# Fitting a minibinder to a cyanobacterial methyltransferase

The surface covered by the binder was a patch of beta strands, their adjoining loops and part of the N-terminal segment of a SAM-dependent methyltransferase from Cyanobacteriota. The binder, an 85-residue miniprotein, met it mainly with strands of its own.

Target sequence: MELQIDSNILFRCAYTPSRLIQNQKMNQPTPSSTPLHTQNPLGRFSNRAKDYAHYRPSYPSEAIDCILDGMRSPAEFVVADVGAGTGISARLMAERGVHVWAIEPNAAMRNAATPHPLIEFCDATAEKTHLLDQSVDVVLCCQSFHWFNKPVALEEFHRILKPSGRVALMWNDRNLDDPFTQAYSEIISQAAERQIFDQGDRKSGSVLKHSPLFTNYRTHTLFHTHKLDLTGLLGLALSSSYIPKTGTAYEQLMHDLETLHHQWSQTSPNGTVSLAYQVNLHLADRTHSALA

Starting binder sequence: MSEKVKVEVDVDEKGRLRMTVFKGDRELEVIFDLDKNEVYVDGELVKFEELLEMIKEFLGAESIVLMLMKQGDKYIVKLVVRGKS

The predicted pose of the binder on its target:
Amino acid sequence: MELQIDSNILFRCAYTPSRLIQNQKMNQPTPSSTPLHTQNPLGRFSNRAKDYAHYRPSYPSEAIDCILDGMRSPAEFVVADVGAGTGISARLMAERGVHVWAIEPNAAMRNAATPHPLIEFCDATAEKTHLLDQSVDVVLCCQSFHWFNKPVALEEFHRILKPSGRVALMWNDRNLDDPFTQAYSEIISQAAERQIFDQGDRKSGSVLKHSPLFTNYRTHTLFHTHKLDLTGLLGLALSSSYIPKTGTAYEQLMHDLETLHHQWSQTSPNGTVSLAYQVNLHLADRTHSALA
Amino acid sequence: MSEKVKVEVDVDEKGRLRMTVFKGDRELEVIFDLDKNEVYVDGELVKFEELLEMIKEFLGAESIVLMLMKQGDKYIVKLVVRGKS
Repeated sequence: MELQIDSNILFRCAYTPSRLIQNQKMNQPTPSSTPLHTQNPLGRFSNRAKDYAHYRPSYPSEAIDCILDGMRSPAEFVVADVGAGTGISARLMAERGVHVWAIEPNAAMRNAATPHPLIEFCDATAEKTHLLDQSVDVVLCCQSFHWFNKPVALEEFHRILKPSGRVALMWNDRNLDDPFTQAYSEIISQAAERQIFDQGDRKSGSVLKHSPLFTNYRTHTLFHTHKLDLTGLLGLALSSSYIPKTGTAYEQLMHDLETLHHQWSQTSPNGTVSLAYQVNLHLADRTHSALA
Repeated sequence: MSEKVKVEVDVDEKGRLRMTVFKGDRELEVIFDLDKNEVYVDGELVKFEELLEMIKEFLGAESIVLMLMKQGDKYIVKLVVRGKS
């Protein structure tokens, strides 16, 4: 490929050798089973993805600033977003002008993502990213670290991080100390009883804090609100994959949310309600000392 | 004096990924031995941070980003170069 030098030059190649070179040892690619072998239903909802963007809570810009602290030039900054899902956090990074590896083993999730020229989706895991040693500035886990084999993932993160690099673990949760948010969350919980498990109860930075692979462990707690009219509140609730979309449970959910919004919006000048959120951000720096 | 830059990607006789960067009549050959986690520039073993500086100097660039991964038998190679104005 021939490129012109006096502007930004982008070379990208997805290269497959014409002939596979087989290792003499019998080896298999990593375990083949994906937990989800169903077709990606989100690939059909490009218009709904646009609608949900209006009602989705965002991360505070201050959280993104902490993750990217010390960045001198976006053009040289690389983030590995591990457990990237459909790329929501990867896009937030890319919108700051940084380059992103979006690590996501689920093909349905990768295929539902909106393409971005600064984002490269990868079929890989937290435990084995296939990235080069010391090639990324930040490893970011948004709503994801609690799913991983944490000691193995942290070894992989240490391997791929540059010497000055860091890990960022981030959780954005509804703040149940807020009475409206508590009432909303109860309604959602009742409606989603068949969708009962959040495997994320282990949302903790403790393994990172106590890892000898990292130093300078620090946390940031940020609070933010998301204002919604009735249409927005209903849209947000229905955007959850575990919420019933038909039947008596759906009808009860819609009624309960309409009643809740009416009761709580009467003191609002714009006919809105506010959901309260808490962001918990955990940061630690890669050690320079010997890697085991 | 602005020269055209060409990048070629193939594999060498040992099946290692080779990236060759051309600028005018000059070339820089980079070999990635992913099995050994080693990088060679014109046959010399180097660290990844040294590789980036060597490419940057060879191109006369203000900044570069090199992203590389192997996914199955497929490689993704991305080289972004910001030229000096």

Nothing was measured in a laboratory: every structure and every effect described here was computed.

At the start, binder strand 5 lay across target E76, H99, W101 and H130 to L132, while strands 1 and 6 paired with the target's N-terminal segment. Each variant was made from, and compared with, the best binder up to that point, called the working design. Mutations always refer to the binder.

## The binder's sheet and the target's strands

Model output for L17W+E62K indicated essentially unaltered binding to the target. On strand 2, L17 had rested against target Y15, whereas the larger tryptophan found no lasting partner. Position 62 only grazed target E76 with either charge, so the lysine formed no salt bridge. Neither site appeared to contribute much, and the starting binder remained the working design.

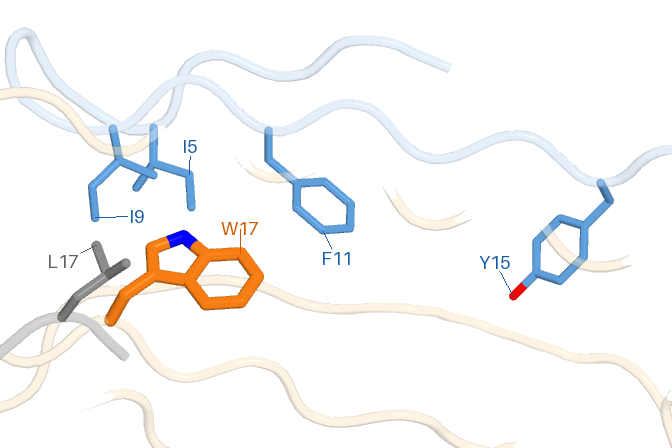
Mutation L17W is shown near target I5, I9, F11 and Y15, with the old side chain gray, the new one orange and the target's residues blue. Each close-up shows one of several predicted models, with close polar atoms joined by dashes; the discussion ignores those that don't recur across predictions.

Compared with the working design, the binder carrying I76K+V77L showed a predicted gain in affinity. Both positions lay on strand 6. Like the isoleucine, K76 packed against target W101, but it also hydrogen-bonded to the backbone of target F121. Lysine may have suited the site because it combines a hydrocarbon stem with a polar tip. L77 kept the contact with target F11 but lost the valine's backbone bond to target C13. Both mutations were carried forward.

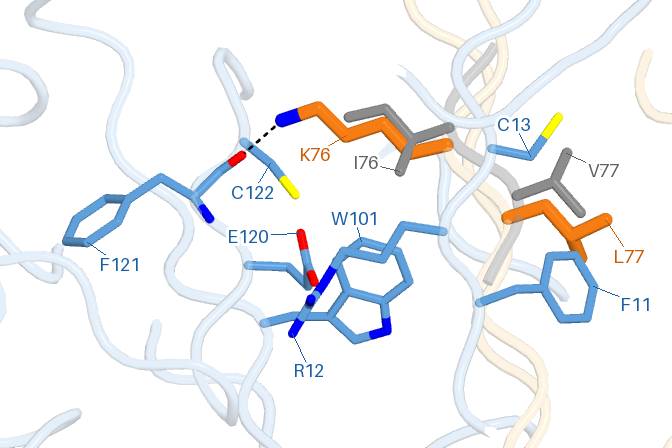
Mutations I76K and V77L are shown with target F11, C13, W101 and F121.

With Q71E+K76I in place, the binder was predicted to bind more loosely. Restoring isoleucine removed the bond to target F121 and left only glancing contact with target W101. On strand 5, E71 brought a negative charge close to target D123, which the glutamine had merely brushed. The lost bond and the repulsion could each have contributed, and the variant was dropped.

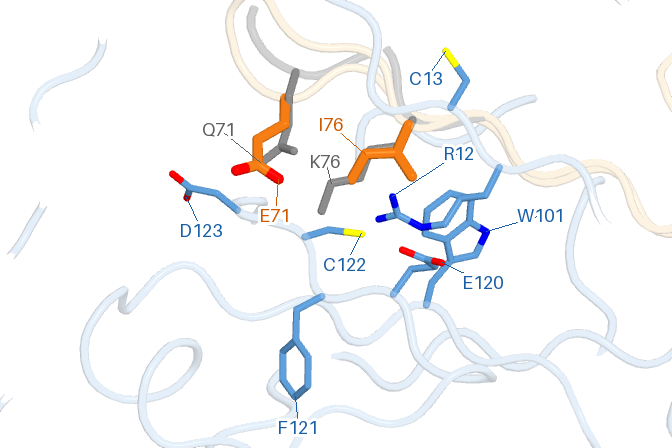
Mutations K76I and Q71E are shown with target W101, F121 and D123.

For K6R+Q71K, the model indicated improved binding. K71 formed a salt bridge with target D123, hydrogen-bonded to its backbone and packed against target H130, as the binder shifted on the surface. Position 6, on strand 1, made no sustained contact before or after. Charge pairing at 71 was the likelier cause, consistent with the poorer result for glutamate there, although it was not tested alone. This variant became the working design.

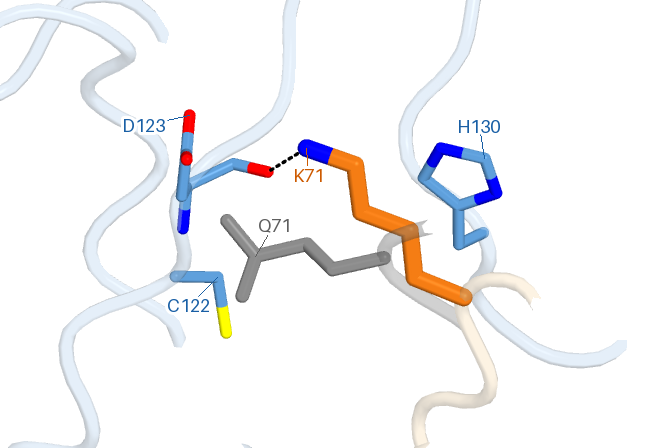
Mutation Q71K is shown with target C122, D123 and H130.

## Helix 1 and the neighbouring strands

Relative to the working design, F48T+L79W showed no appreciable change in predicted affinity. In helix 1, F48 had packed against target L132 and S135. The smaller threonine touched target L132, D133 and Q134 and hydrogen-bonded to D133. On strand 6, W79 reached target I5, where the leucine had only skimmed target L10. The binder moved, and its K78 lost a salt bridge to target E120. Gains and losses may have cancelled, and neither mutation was kept.

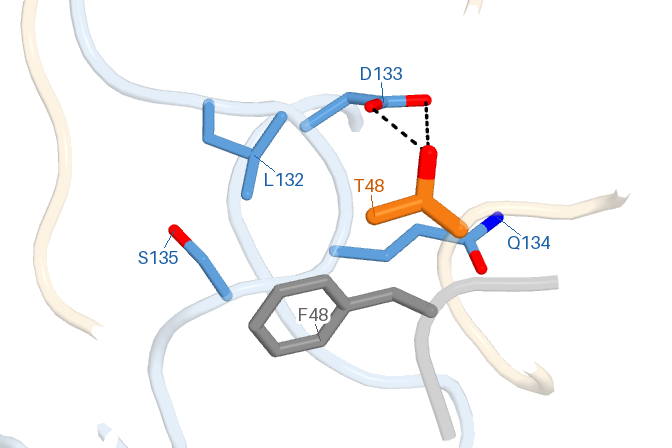
Mutation F48T is shown beside target L132, D133, Q134 and S135.

Once L34I+E49H was introduced, the binder was expected to hold the target more loosely. Loop position 34 packed against target L132 with either side chain. In the helix, however, E49 had lain against target K162, and the histidine made no persistent contact. The binder also shifted, separating its M67 from target V78. Removing an acid from beside a lysine was a plausible cost, and the pair was discarded.

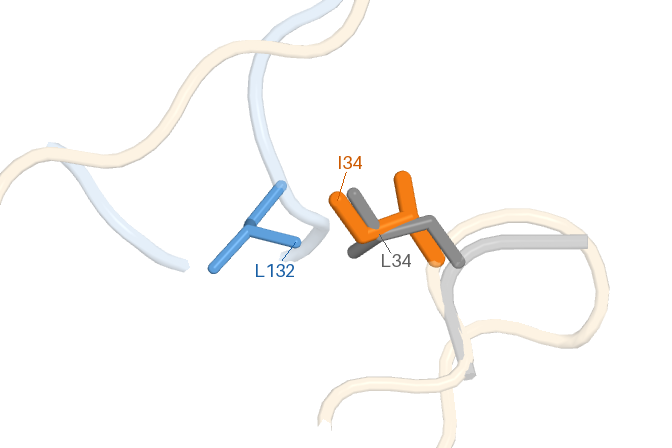
Mutation L34I is shown next to target L132, with the old binder superimposed on the new pose.

The model's result for D10S+K78I was improved binding. On strand 6, K78 had formed a salt bridge with target E120 and a hydrogen bond to the backbone of target P117. Isoleucine gave up both and simply packed against E120. Position 10, on strand 1, had no stable contact in either form.

The binder settled into a new position, in which its V9 met target F11 and its L68 exchanged packing on target L132 for a backbone hydrogen bond to it. Binder K76 paired with target E120 in this design, perhaps making a second lysine unnecessary. Isoleucine also generally favors strands. Both mutations entered the working design, their separate shares unknown.

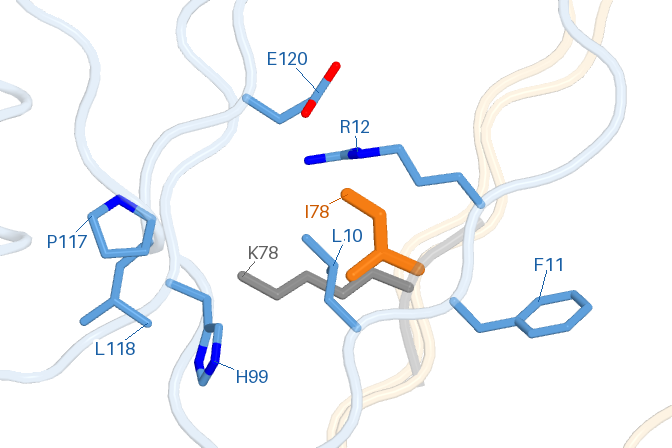
Mutation K78I is shown among target H99, P117, L118 and E120.

Against the working design, L59V+L68E showed a large predicted loss of affinity, and no bound arrangement could be modelled reliably. L59, in the helix, had made no regular target contact, whereas L68, on strand 5, had been bonded through its backbone to target L132. A charge beside this hydrophobic target residue may have been unfavorable, though the smaller valine could also have disturbed the binder's own packing. The variant was set aside.

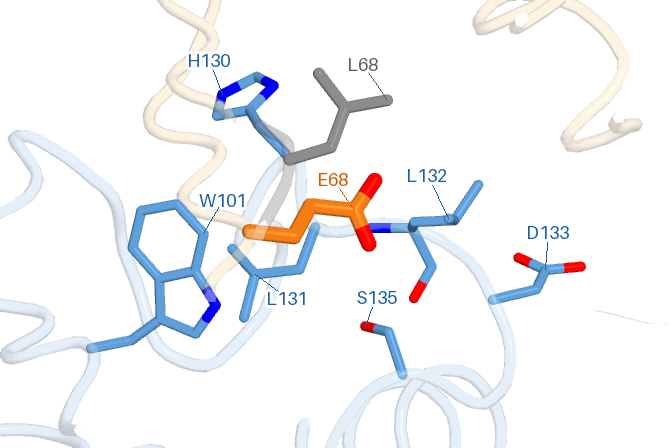
Mutation L68E is shown near target L131, L132 and D133, with the variant superimposed on the earlier design's pose.

With S2T+L59I, the binder was predicted to bind about as before. Neither position 2, near the binder's N terminus, nor position 59 engaged the target consistently before or after. Binder V5 picked up a contact with target M1, without evident benefit. These conservative changes were tolerated but not retained.

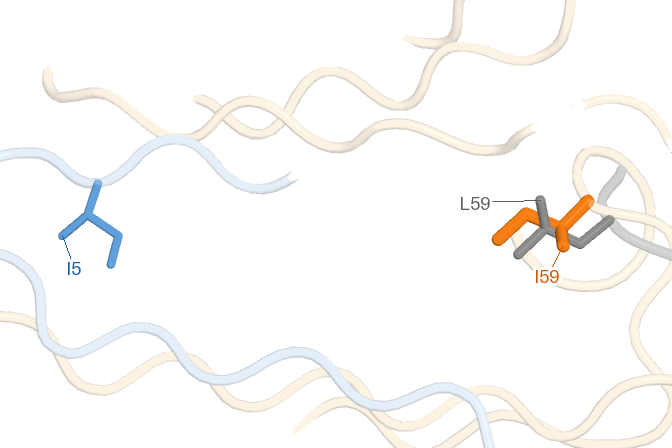
Mutation L59I is shown with target I5.

## Strand 5 and its surroundings

Model output for M67Q+M69R indicated severely impaired binding, with no dependable placement of the binder. M67 had packed against target V78, H99 and W101, and M69 against target W101, C122, H130 and L131. The flexible, nonpolar methionines thus covered a largely hydrophobic and aromatic patch. Glutamine and arginine would probably have had to shed water there without adequate polar partners. Both methionines were kept.

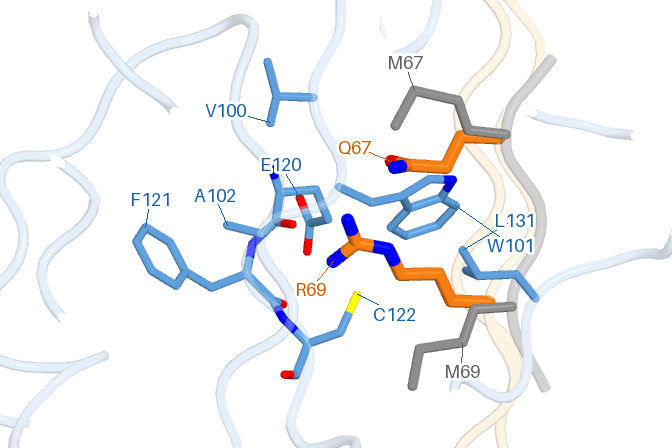
Mutations M69R and M67Q are shown near target W101, C122 and L131, with the variant superimposed on the earlier design's pose.

In comparison with the working design, V65M+G83Q showed a steep fall in predicted affinity. V65, on strand 5, had packed against target E76 and H99; the longer methionine kept H99 but traded E76 for target V78. In the binder's C-terminal loop, Q83 hydrogen-bonded to target Y15 and T16 and touched target P17, where glycine had made no steady contact. These additions did not explain the decline, which may have reflected the loss of compact valine or flexible glycine. Neither mutation was retained.

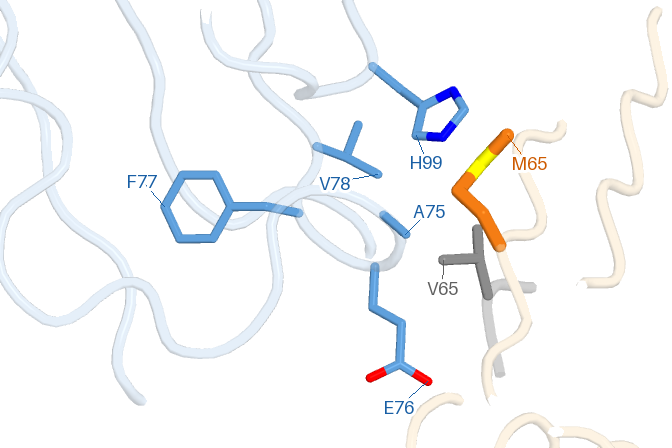
Mutation V65M is shown with target E76, V78 and H99.

Once it carried L17E+E62R, the binder was modelled as binding more loosely. E17 packed against and hydrogen-bonded to target Y15, which the leucine no longer reached, while position 62 still only grazed target E76. The binder shifted, and the backbone bond between its L68 and target L132 reverted to packing. That loss may have outweighed the new peripheral bond, and the working design was unchanged.

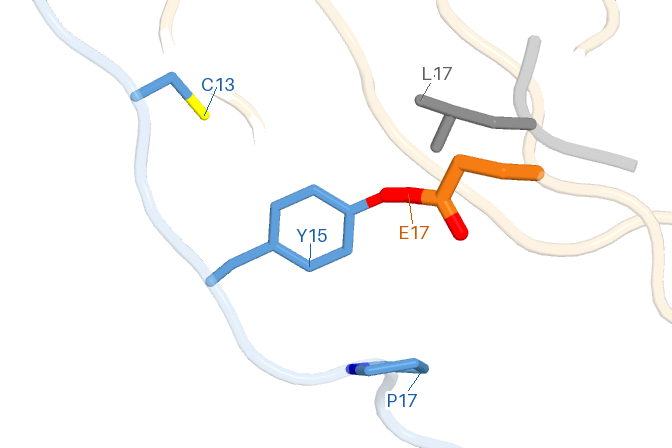
Mutation L17E is shown with target C13, Y15 and P17.

For E49K+K70F, the model indicated greatly impaired binding. On strand 5, F70 preserved the lysine's backbone hydrogen bonding to target H130. E49 had lightly touched target K162 and P163, but K49 made no lasting contact. The binder moved, and both the L34 packing and the L68 backbone bond to target L132 disappeared. As with histidine at 49, removing the acid near target K162 may have mattered, but the mutated residues' contacts did not account for so large an effect. The variant was dropped.

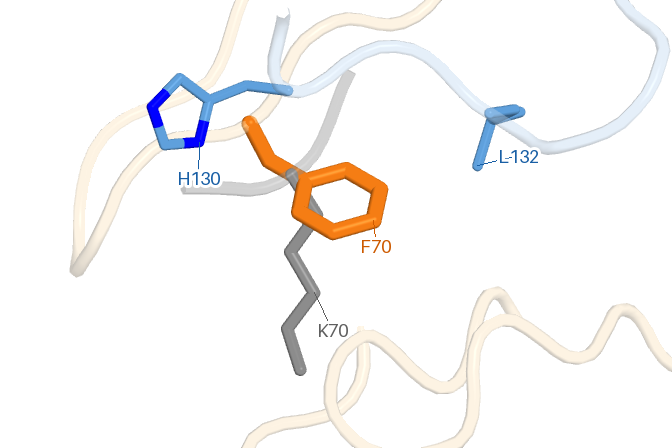
Mutation K70F is shown with target H130 and L132.

## The loop from target D123 to D133 and the patch around H99

Compared with the working design, K71L+Y75G showed a large loss of computed affinity. Leucine still packed against target H130 but could supply neither the salt bridge nor the hydrogen bond to target D123. On strand 6, G75 gained a backbone bond to target Y15, where the tyrosine had by then no steady contact. The binder shifted and lost its L68 bond to target L132. The result fitted a preference for positive charge at 71, although glycine may also have destabilized the strand. Neither change was carried forward.

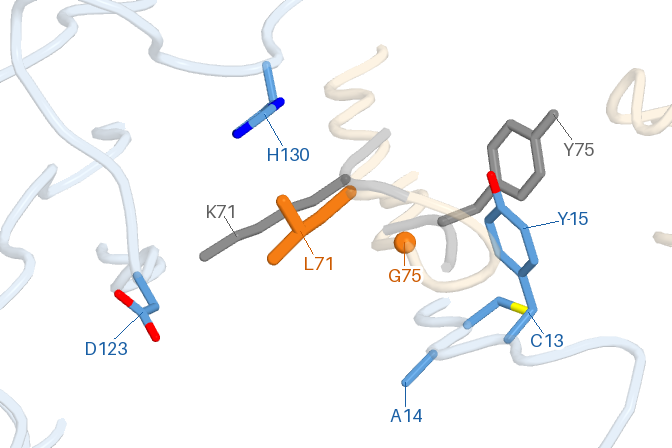
Mutations Y75G and K71L are shown with target Y15, D123 and H130.

With V65R+L68Y installed, the binder was predicted to bind far more loosely. Arginine left the valine's contact with target E76, hydrogen-bonding instead to target H99 and the backbones of target P74, A75 and G97. Y68 packed against target L132 without the leucine's backbone bond. The two bulky side chains may have kept strand 5 from seating closely despite the added hydrogen bonds, and the variant was discarded.

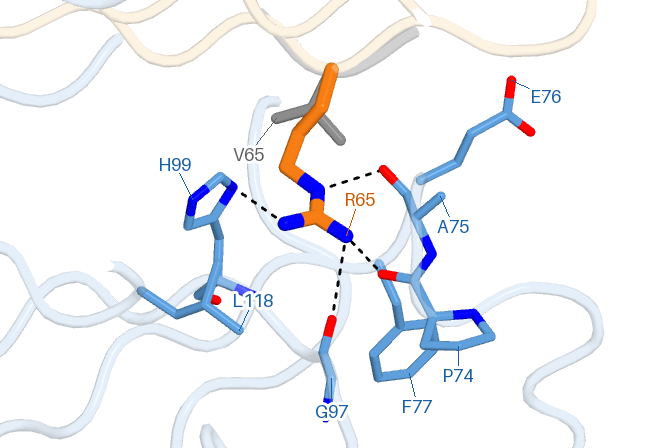
Mutation V65R is shown with target P74, A75, E76, G97 and H99.

Model output for F32Y+N37E pointed to impaired binding. On strand 3, Y32 reached target L132, which the phenylalanine no longer contacted. On strand 4, N37 had packed against target D133, so glutamate placed like charges together. Binder L68 again lost its backbone bond to target L132. Repulsion was a reasonable, though unisolated, explanation, and the working design stood.

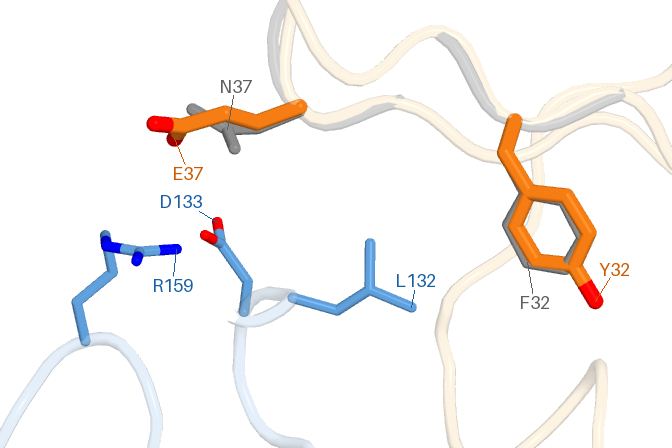
Mutations N37E and F32Y are shown with target L132, D133 and R159, with the old binder superimposed on the new pose.

Relative to the working design, K23I+V65D showed a large predicted loss of affinity and yielded no credible bound structure. K23, on strand 2, had made no sustained target contact. Aspartate at 65 would have replaced a nonpolar, strand-favoring residue with a negative charge beside target E76. Together with the methionine and arginine variants, this suggested a site suited to a compact hydrophobic side chain, though each had carried a second mutation. The pair was not kept.

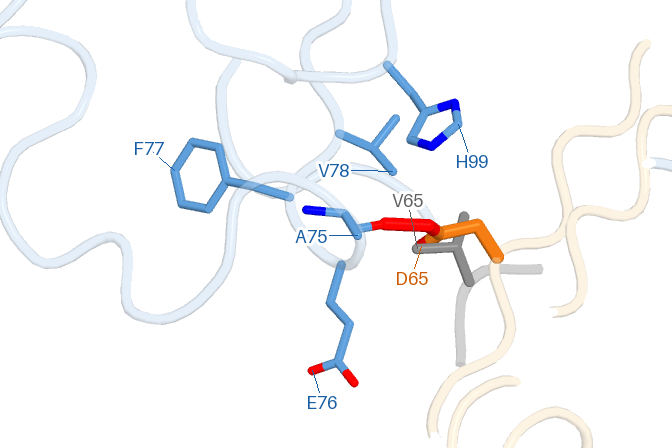
Mutation V65D is shown with target E76, V78 and H99.

## The interface as a whole

The best design was the starting binder with K6R+D10S+Q71K+I76K+V77L+K78I. Its predicted binding was far better than that of the start, and its interface was modelled with confidence.

Final binder sequence: MSEKVRVEVSVDEKGRLRMTVFKGDRELEVIFDLDKNEVYVDGELVKFEELLEMIKEFLGAESIVLMLMKKGDKYKLILVVRGKS

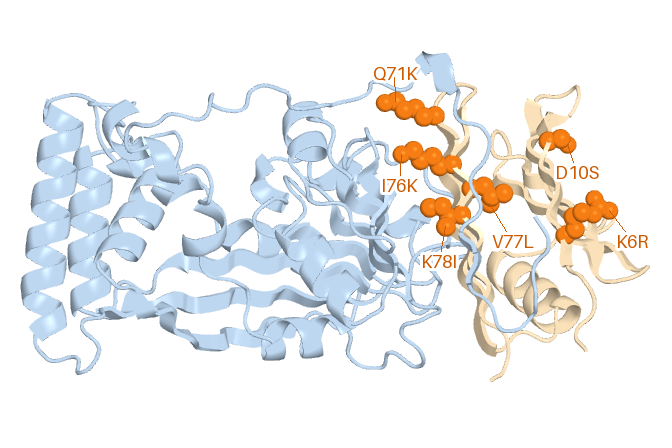
The final complex is shown with the target pale blue, the binder pale orange and the side chains that differ from the start as orange spheres.

The predictions favored an interface carried by binder strand 5, with compact V65 against target E76 and H99, and nonpolar M67 and M69 over the patch around target W101. Backbone hydrogen bonds from binder L68 and K70 to target L132 and H130 accompanied this packing, and the L68 bond was missing from several poorer variants.

Around that center, the predictions favored lysines at binder 71 and 76, facing target D123 and E120, with hydrophobic residues at 77 and 78 and neutral N37 beside target D133. They disfavored acids facing target E76, D123 or D133, longer side chains at 65, polar replacements for the methionines, charge or aromatic bulk at 68, and loss of the acid at 49. Since mutations came in pairs, these preferences remained inferences. Extra contacts around target Y15 did not make up for changes elsewhere, and the best modelled binding came from preserving the seating of strand 5 while matching the charges at its edge.